# Editing a nanobody against archease

The target is protein archease from Bacteria candidate phyla.

Target sequence: MEYRLLDDTGDLGIEVKGEDFSKLFENLGNSIYDIMLKREDVFISKIERDTLKEDSLEDLLIKFSNMIIYKLECKRFVGKIVKADFKKSKKFFVVDYKIFGERFVPSRHFIKNVFKAATYHNFEMVEDEKYKKVKIYFDL

Starting nanobody, numbered sequentially along the chain: QVQLQESGGGLVQPGGSLRLSCAASGSTSGIIFMGWYRQPPGKQREWVATITDDDIKVYADSVKGRFAISRDNAKNTVYLQMNDLKPEDTAVYYCNALKGDDDSWGQGTQVTVSS

Folding the sequences together gives this model.
């Protein structure tokens, strides 16, 4: 549910929290869709699913965010609900995701913000005993 | 190719329960997910719940904790258990199924929640 918009200096930043990393990825994905488009107008007629892995959590979070932007820009896919399952192996950080949504329909879907990319600019990651938190900025 | 038939609608008092059924027939092999939508009087159709072929269940915020979607694969039937019904749940409820790129829809069943 919760994300917070950060100071606007020409880029858009968000702060997202989760009880664990799986929930952090879910909240991040849902927040990105909520900012990019009017999610209440999105139906579920397609599921996009895959596995992403990286050597670092920062790279994985940025890759995951850019995957969502890519799916809208290149695959014309709009997401309604994001589910994620995070795993850490000995060598990699892994997220399995499912995004419930549909193909973009111009007469029904409204794009609120056009993102070019999620960037490493001012990226922050905070982990305490009970919560995971990330700050990510997007080029518009 | 997939035929869907809803049943179980009716008139119920607030706080009551109903169970909707959606039986799938025809070429049902390869259905990826099934789900429920509803159209309240004078409003646009809205998503309610979806169940995937690997039993992942997702719900609209307005029904979480009150509605439960389930499946009986032997009968090719998906159910929507609706508890603690409210007047705002009044709508025609539609079942859908996705196979390949094709959406199939039922004809709908009326649910009316009225005191």
């Amino acid at each position: 549910m919760e994300y917070r918009l950060l100071d606007d200096t020409g880029d858009l930043g968000i702060e997202v929290k989760g009880e664990d990393f799986s929930k952090l990825f879910e909240n991040l994905g849902n927040s990105i869709y909520d900012i990019m488009l009017k999610r209440e107008d999105v139906f579920i007629s397609k599921i996009e699913r895959d596995t992403l892995k990286e050597d670092s959590l920062e790279d994985l979070l940025i890759k995951f965010s850019n995957m969502i932007i890519y799916k809208l820009e290149c695959k014309r896919f709009v997401g309604k609900i994001v589910k994620a399952d995070f795993k850490k192996s000995k060598k990699f950080f892994v997220v399995d995701y499912k995004i419930f949504g549909e193909r973009f329909v111009p007469s029904r879907h409204f794009i609120k913000n056009v993102f070019k990319a999620a960037t490493y600019h001012n990226f922050e990651m905070v982990e305490d005993e009970k919560y995971k938190k990330v700050k990510i900025y997007f080029d518009l | 190719q997939v035929q869907l038939q809803e049943s179980g609608g009716g008139l119920v008092q607030p706080g009551g329960s109903l169970r909707l059924s959606c039986a799938a027939s025809g070429s049902t092999s390869g259905i990826i997910f099934m789900g429920w939508y509803r159209q309240p009087p004078g409003k646009q159709r809205e998503w309610v719940a979806t169940i995937t072929d690997d039993d992942i269940k997702v719900y609209a915020d307005s029904v979480k904790g009150r509605f439960a979607i389930s499946r009986d694969n032997a009968k090719n039937t998906v159910y929507l258990q609706m508890n603690d019904l409210k007047p705002e749940d009044t709508a025609v409820y539609y079942c859908n199924a996705l196979k390949g790129d094709d959406d199939s829809w039922g004809q709908g069943t009326q649910v009316t929640v009225s005191s």

Every structure and binding effect described here is a computer prediction, not a measurement.

## 1. Ile56→Glu + Asp101→Arg

The binder's Ile56, in CDR2, packs against target Lys98, while its Asp101, in CDR3, has no steady partner. What happens when both change charge?

Result: The modelled interface improves, and this variant becomes the incumbent. Glu56 forms a salt bridge with Lys98, Arg101 finds no steady contact, and binder Phe33 loses target Lys46. The new charge pair is a plausible cause, but neither edit is tested alone.

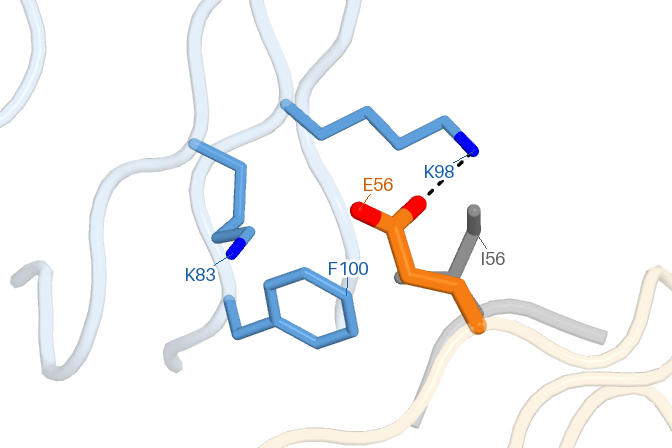
Ile56→Glu beside target Lys83, Lys98 and Phe100, with the old side chain gray, the new one orange and target residues blue. Only one of the repeated predictions is pictured each time, with dashes for its possible hydrogen bonds; some don't hold up in repeat predictions, and the text doesn't count them.

## 2. Leu98→Gly

The binder's Leu98, in CDR3, rests on target Ser45. Does its side chain matter?

Result: Predicted binding is about the same, so the incumbent stays. Gly98 makes no steady contact, and binder Phe33 loses target Ile44. Possibly in compensation, the binder's Thr50 reaches target Phe100, and its Asp53 and Glu56 form salt bridges with target Arg49 and Lys83, respectively.

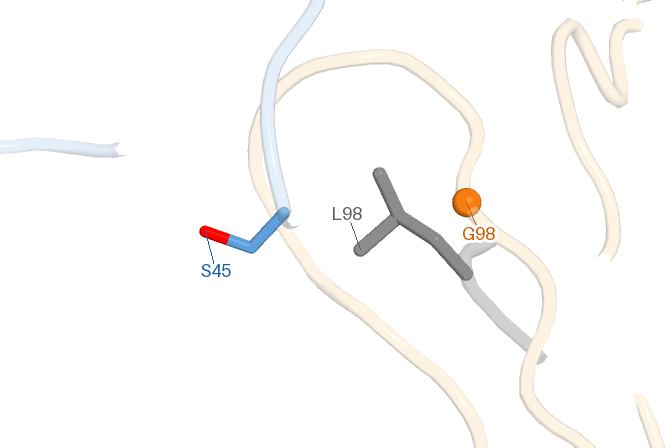
Leu98→Gly near target Ser45.

## 3. Thr50→Ile + Val58→Ile

In CDR2, Thr50 grazes target Ile44, and Val58 lies against target Ile81, Lys83 and Phe100. How do two larger hydrophobic side chains fare?

Result: The variant is a poorer predicted binder and is dropped. Ile50 packs against Phe100, and Ile58 keeps valine's partners. These contacts do not explain the decline, though crowding around Phe100 is possible.

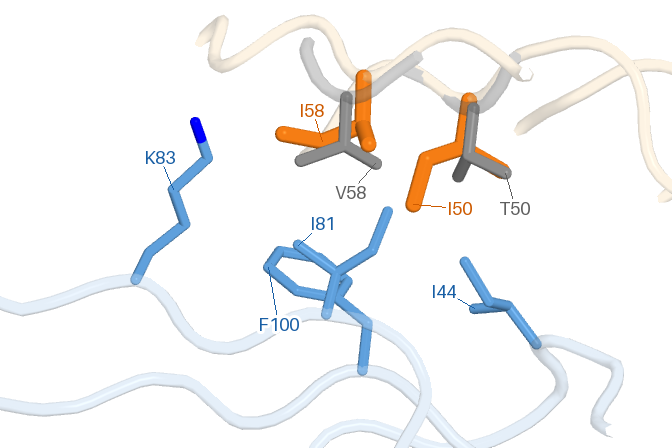
Thr50→Ile + Val58→Ile with target Ile44, Ile81, Lys83 and Phe100.

## 4. Phe33→Leu

Phe33, in CDR1, covers target Ile44, Ser45 and Ile47, where a loop runs into a strand. What does trading the ring for leucine do?

Result: The modelled interface is about as good as before, and the incumbent stays. Leu33 packs only against Ile47, which suggests that the aromatic ring is dispensable.

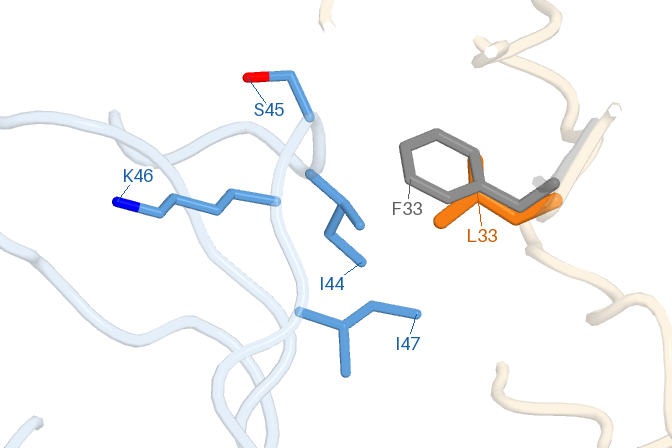
Phe33→Leu with target Ile44, Ser45, Lys46 and Ile47.

## 5. Val58→Met + Asp103→Tyr

The binder's Val58 contacts target Ile81, Lys83 and Phe100, and its Asp103, in CDR3, just brushes target Ser45. What is the effect of longer side chains at both sites?

Result: By the model, this variant is less likely to bind, and it is set aside. It has no reliable pose from which to read contacts. Either larger residue may fit poorly.

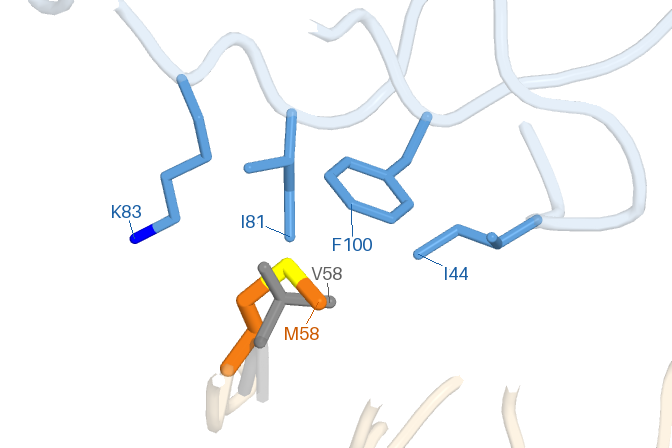
Val58→Met among target Ile44, Ile81, Lys83 and Phe100.

## 6. Phe33→Leu + Leu98→Gly

The binder's Phe33 packs against target Ile44, Ser45 and Ile47, and its Leu98 against Ser45. What happens when the edits of variants 2 and 4 are combined?

Result: The pair is predicted to stabilize the complex, giving a new incumbent. Leu33 now spans target Ile44, Ser45, Lys46 and Ile47, while Gly98 skims Ser45. Binder Thr52 gains target Ile47 and binder Asp103 settles on Ser45, although binder Val58 loses target Lys83.

Neither edit helps alone. Trimming both side chains may let the binder sit closer to this strand.

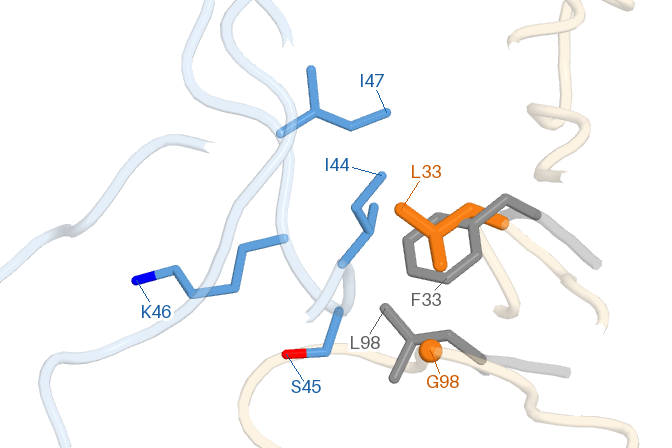
Phe33→Leu + Leu98→Gly along target Ile44, Ser45, Lys46 and Ile47.

## 7. Glu56→Phe + Gly98→Leu

The binder's Glu56 pairs with target Lys98 and packs against target Phe100, while its Gly98 lightly touches target Ser45. How does the design respond to two hydrophobic replacements?

Result: The modelled interface deteriorates sharply, with no dependable pose, and the incumbent stands. Restoring leucine alone would recreate variant 4, only a step behind, so losing the Glu56 salt bridge probably adds to the damage.

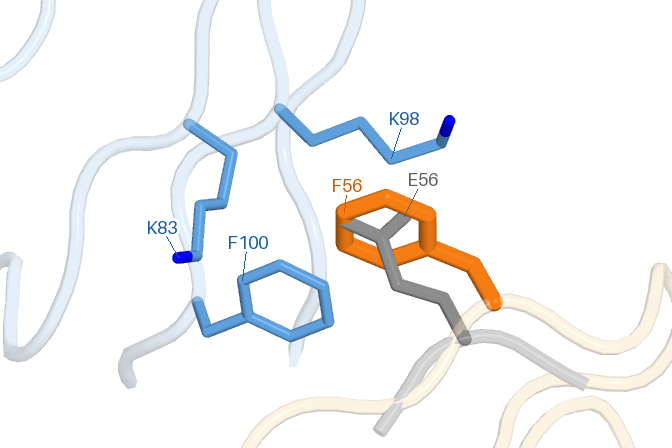
Glu56→Phe beside target Lys83, Lys98 and Phe100.

## 8. Leu33→Gly + Thr50→Lys

The binder's Leu33 lies along target Ile44 through Ile47, and its Thr50 grazes Ile44. What follows from removing one side chain and charging the other?

Result: This is a far poorer predicted binder, which cannot be placed with confidence and is discarded. Glycine gives up leucine's packing, and lysine may bring a charge into hydrophobic surroundings. Either could be responsible.

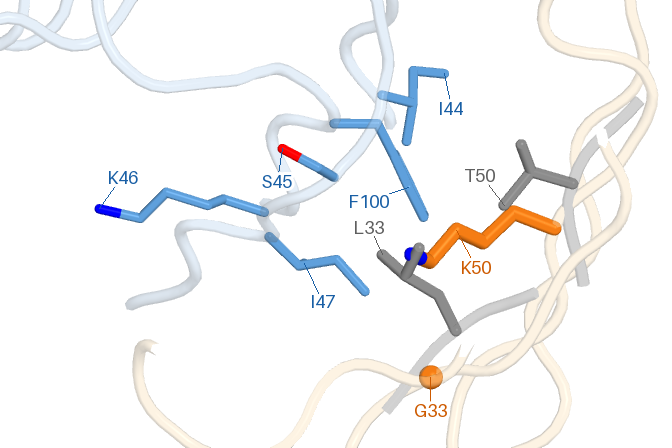
Leu33→Gly + Thr50→Lys with target Ile44 through Ile47 and Phe100.

## 9. Leu33→Asn

Asparagine is close to leucine in size, but polar. Can it take over the packing of binder Leu33 against target Ile44 through Ile47?

Result: The edit is predicted to destabilize the complex and is not kept. Asn33 only brushes Ile44, Ser45 and Lys46 and loses Ile47, although binder Ile32 now packs against Lys46. The target's two isoleucines apparently prefer a nonpolar partner.

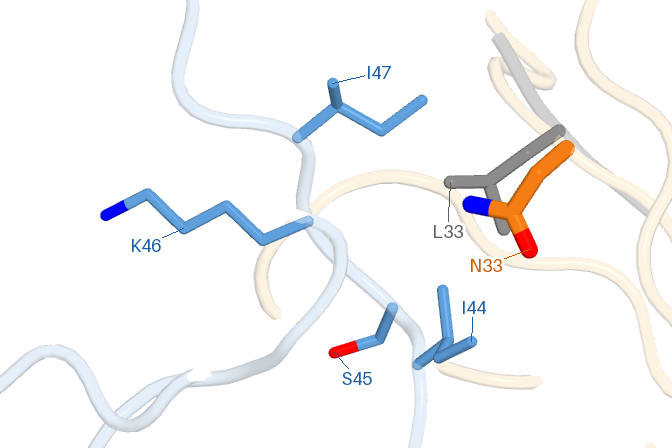
Leu33→Asn along target Ile44, Ser45, Lys46 and Ile47.

## 10. Leu33→Phe + Thr50→Phe

The binder's Leu33 covers target Ile44 through Ile47, and its Thr50 has slight contact with Ile44. How do two aromatic rings fare here?

Result: The variant is much less likely to bind, by the model, and yields no trustworthy pose, so the incumbent remains. Phe33 without the second ring is simply variant 2, which does hold a pose. That points to Phe50, alone or together with Phe33, as too bulky.

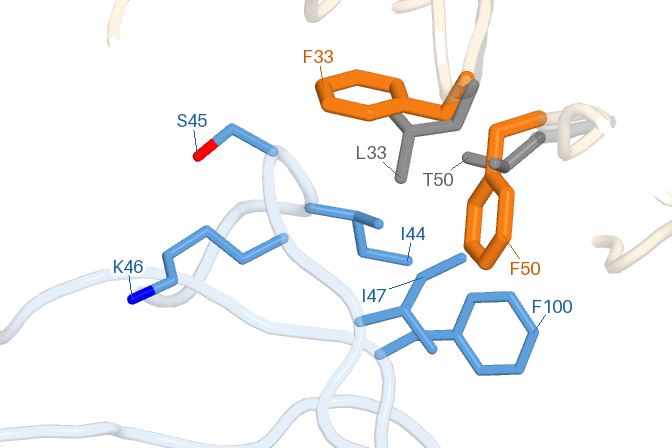
Leu33→Phe + Thr50→Phe laid onto the incumbent's pose, with target Ile44 through Ile47 and Phe100.

## 11. Asp103→Val

The binder's Asp103 now packs against target Ser45. What does a small, uncharged replacement do?

Result: The variant is a better predicted binder and takes over as incumbent. Val103 keeps the Ser45 contact, and binder Asn96 gains a hydrogen bond to the backbone of target Ile44. Binder Arg101 also comes near the like-charged target Arg103.

Valine may help because it packs without the cost of stripping water from a carboxylate. Its compactness could matter too, since tyrosine here accompanies the decline in variant 5.

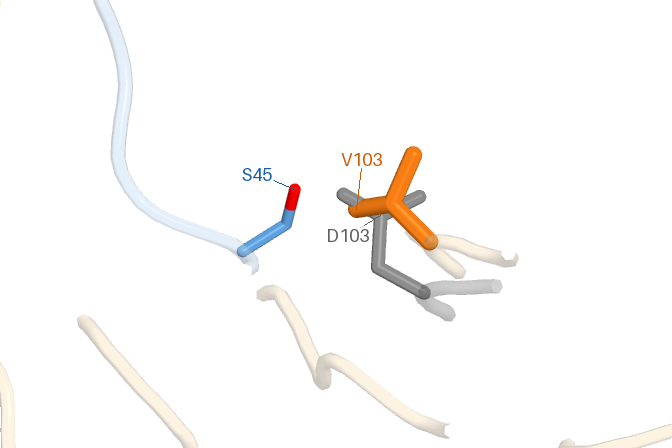
Asp103→Val beside target Ser45.

## 12. Leu33→Ile

The binder's Leu33 still lies along target Ile44 through Ile47. Does moving the branch point of its side chain matter?

Result: By the model, binding is about equally likely, and Leu33 stays. Ile33 keeps Ile44 and Ser45 but trades Lys46 and Ile47 for target Phe100. Either medium-sized aliphatic residue seems to suit the site.

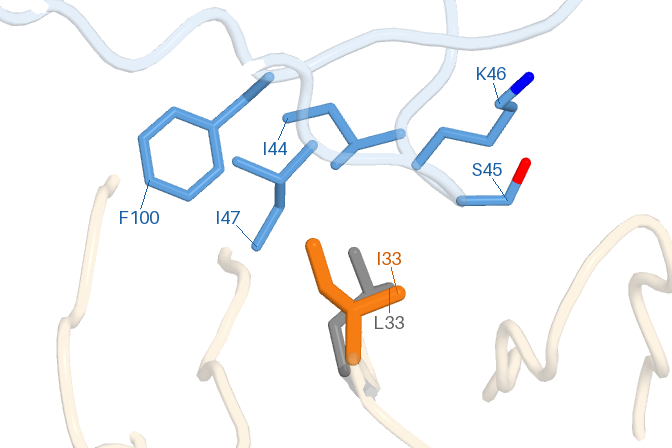
Leu33→Ile with target Ile44 through Ile47 and Phe100.

## 13. Leu33→Phe + Arg101→Asp

The binder's Leu33 packs against target Ile44 through Ile47, and its Arg101 sits near target Arg103. What happens when both revert to their starting residues?

Result: The edits are predicted to destabilize the complex greatly and are dropped. Phe33 keeps Ser45 through Ile47 but loses Ile44. Binder Asp101 and Asp53 form salt bridges with target Lys46 and Arg49, respectively. Binder Thr50 shifts from Ile44 to target Phe100, binder Glu56 shifts its packing from Phe100 to target Lys83, and framework Arg45 loses target Phe43.

The new charge pairs apparently cannot offset a looser hold on Phe43 and Ile44, though neither edit can be singled out.

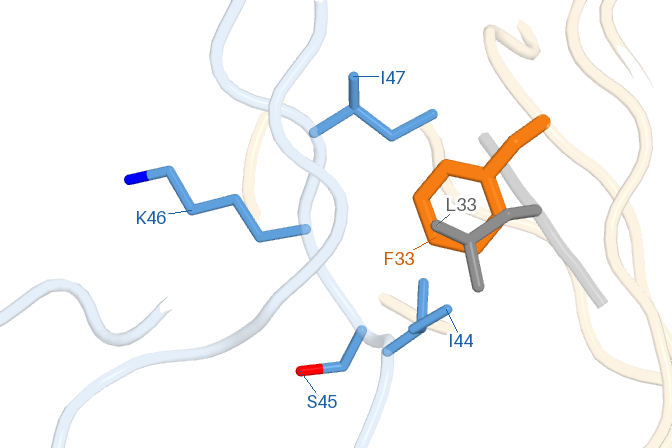
Leu33→Phe along target Ile44, Ser45, Lys46 and Ile47.

## 14. Leu33→Phe + Glu56→Phe

The binder's Leu33 contacts target Ile44 through Ile47, while its Glu56 pairs with target Lys98 and rests on target Phe100. What do rings at these two positions bring?

Result: The incumbent stays, as this is a much poorer predicted binder with no reliable pose. Like variant 7, it gives up the Glu56 salt bridge, and Phe33 may also undo the fit reached in variant 6.

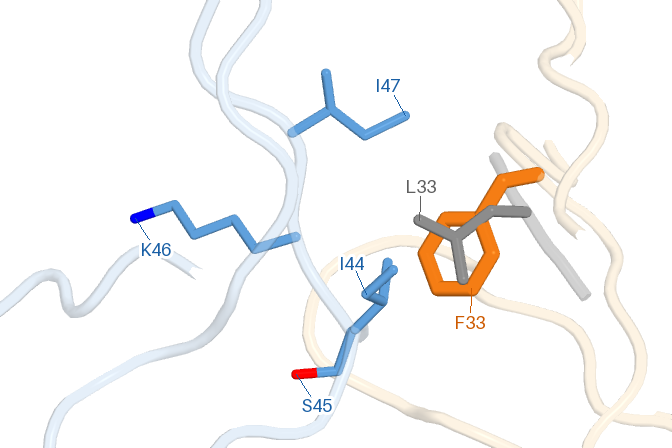
Leu33→Phe with target Ile44, Ser45, Lys46 and Ile47.

## 15. Ile32→Tyr + Thr50→Val

Ile32, in CDR1, skims target Ser45, Lys46 and Ile47, and binder Thr50 now packs against target Ile44. How does a large aromatic at one site combine with a same-sized nonpolar residue at the other?

Result: The modelled interface deteriorates greatly, and neither edit is kept. Tyr32 hydrogen-bonds to the backbone of Ser45 and packs against Lys46. Val50 touches Ile44 and target Phe100, while binder Glu56 loses Phe100. These contacts leave so large a decline unexplained. Valine adds almost no bulk, so threonine's hydroxyl may matter, or Tyr32 may be the cause.

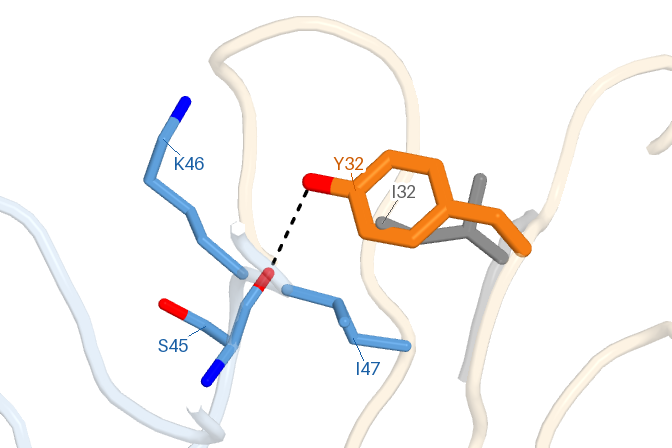
Ile32→Tyr beside target Ser45, Lys46 and Ile47.

## What this target wants from a binder

The best design overall is variant 11, carrying Phe33→Leu + Ile56→Glu + Leu98→Gly + Asp101→Arg + Asp103→Val. It is a far better predicted binder than the starting nanobody, and its interface is modelled with confidence.

Final sequence: QVQLQESGGGLVQPGGSLRLSCAASGSTSGIILMGWYRQPPGKQREWVATITDDDEKVYADSVKGRFAISRDNAKNTVYLQMNDLKPEDTAVYYCNAGKGRDVSWGQGTQVTVSS

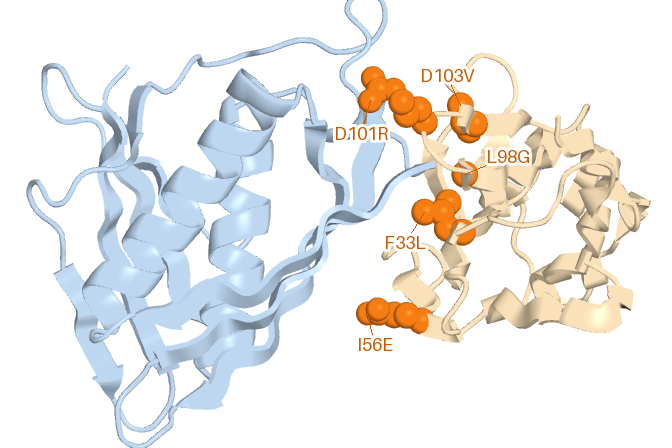
The whole final complex, with the target pale blue, the binder pale orange and side chains that differ from the start as orange spheres.

The predictions favor close packing along target Phe43 through Ile47. The binder's framework supplies much of it, through residues that are never edited: Tyr37, Arg45 and Trp105 meet Phe43, and Trp47 meets target Ile44, Lys80 and Ile81. Binder Tyr37 and Asn96 hydrogen-bond to the Ile44 backbone. Over this stretch, the model prefers leucine or isoleucine at binder position 33, glycine at 98 to accompany Leu33, and a compact, uncharged valine at 103.

Around target Lys98 and Phe100, the predictions favor acidic and small CDR2 residues. Binder Asp54 and Glu56 pair with Lys98, while Thr52, Glu56 and Val58 pack against Phe100.

On the binder, they argue against asparagine at 33. Less certainly, because these edits come only in pairs, they disfavor replacing Thr50, enlarging Val58, removing the side chain at 33, or placing rings at 32 or 56. Extra salt bridges or hydrogen bonds are not enough in the model, and the variant that gains charge pairs while loosening its hold on target Phe43 and Ile44 is a far poorer predicted binder.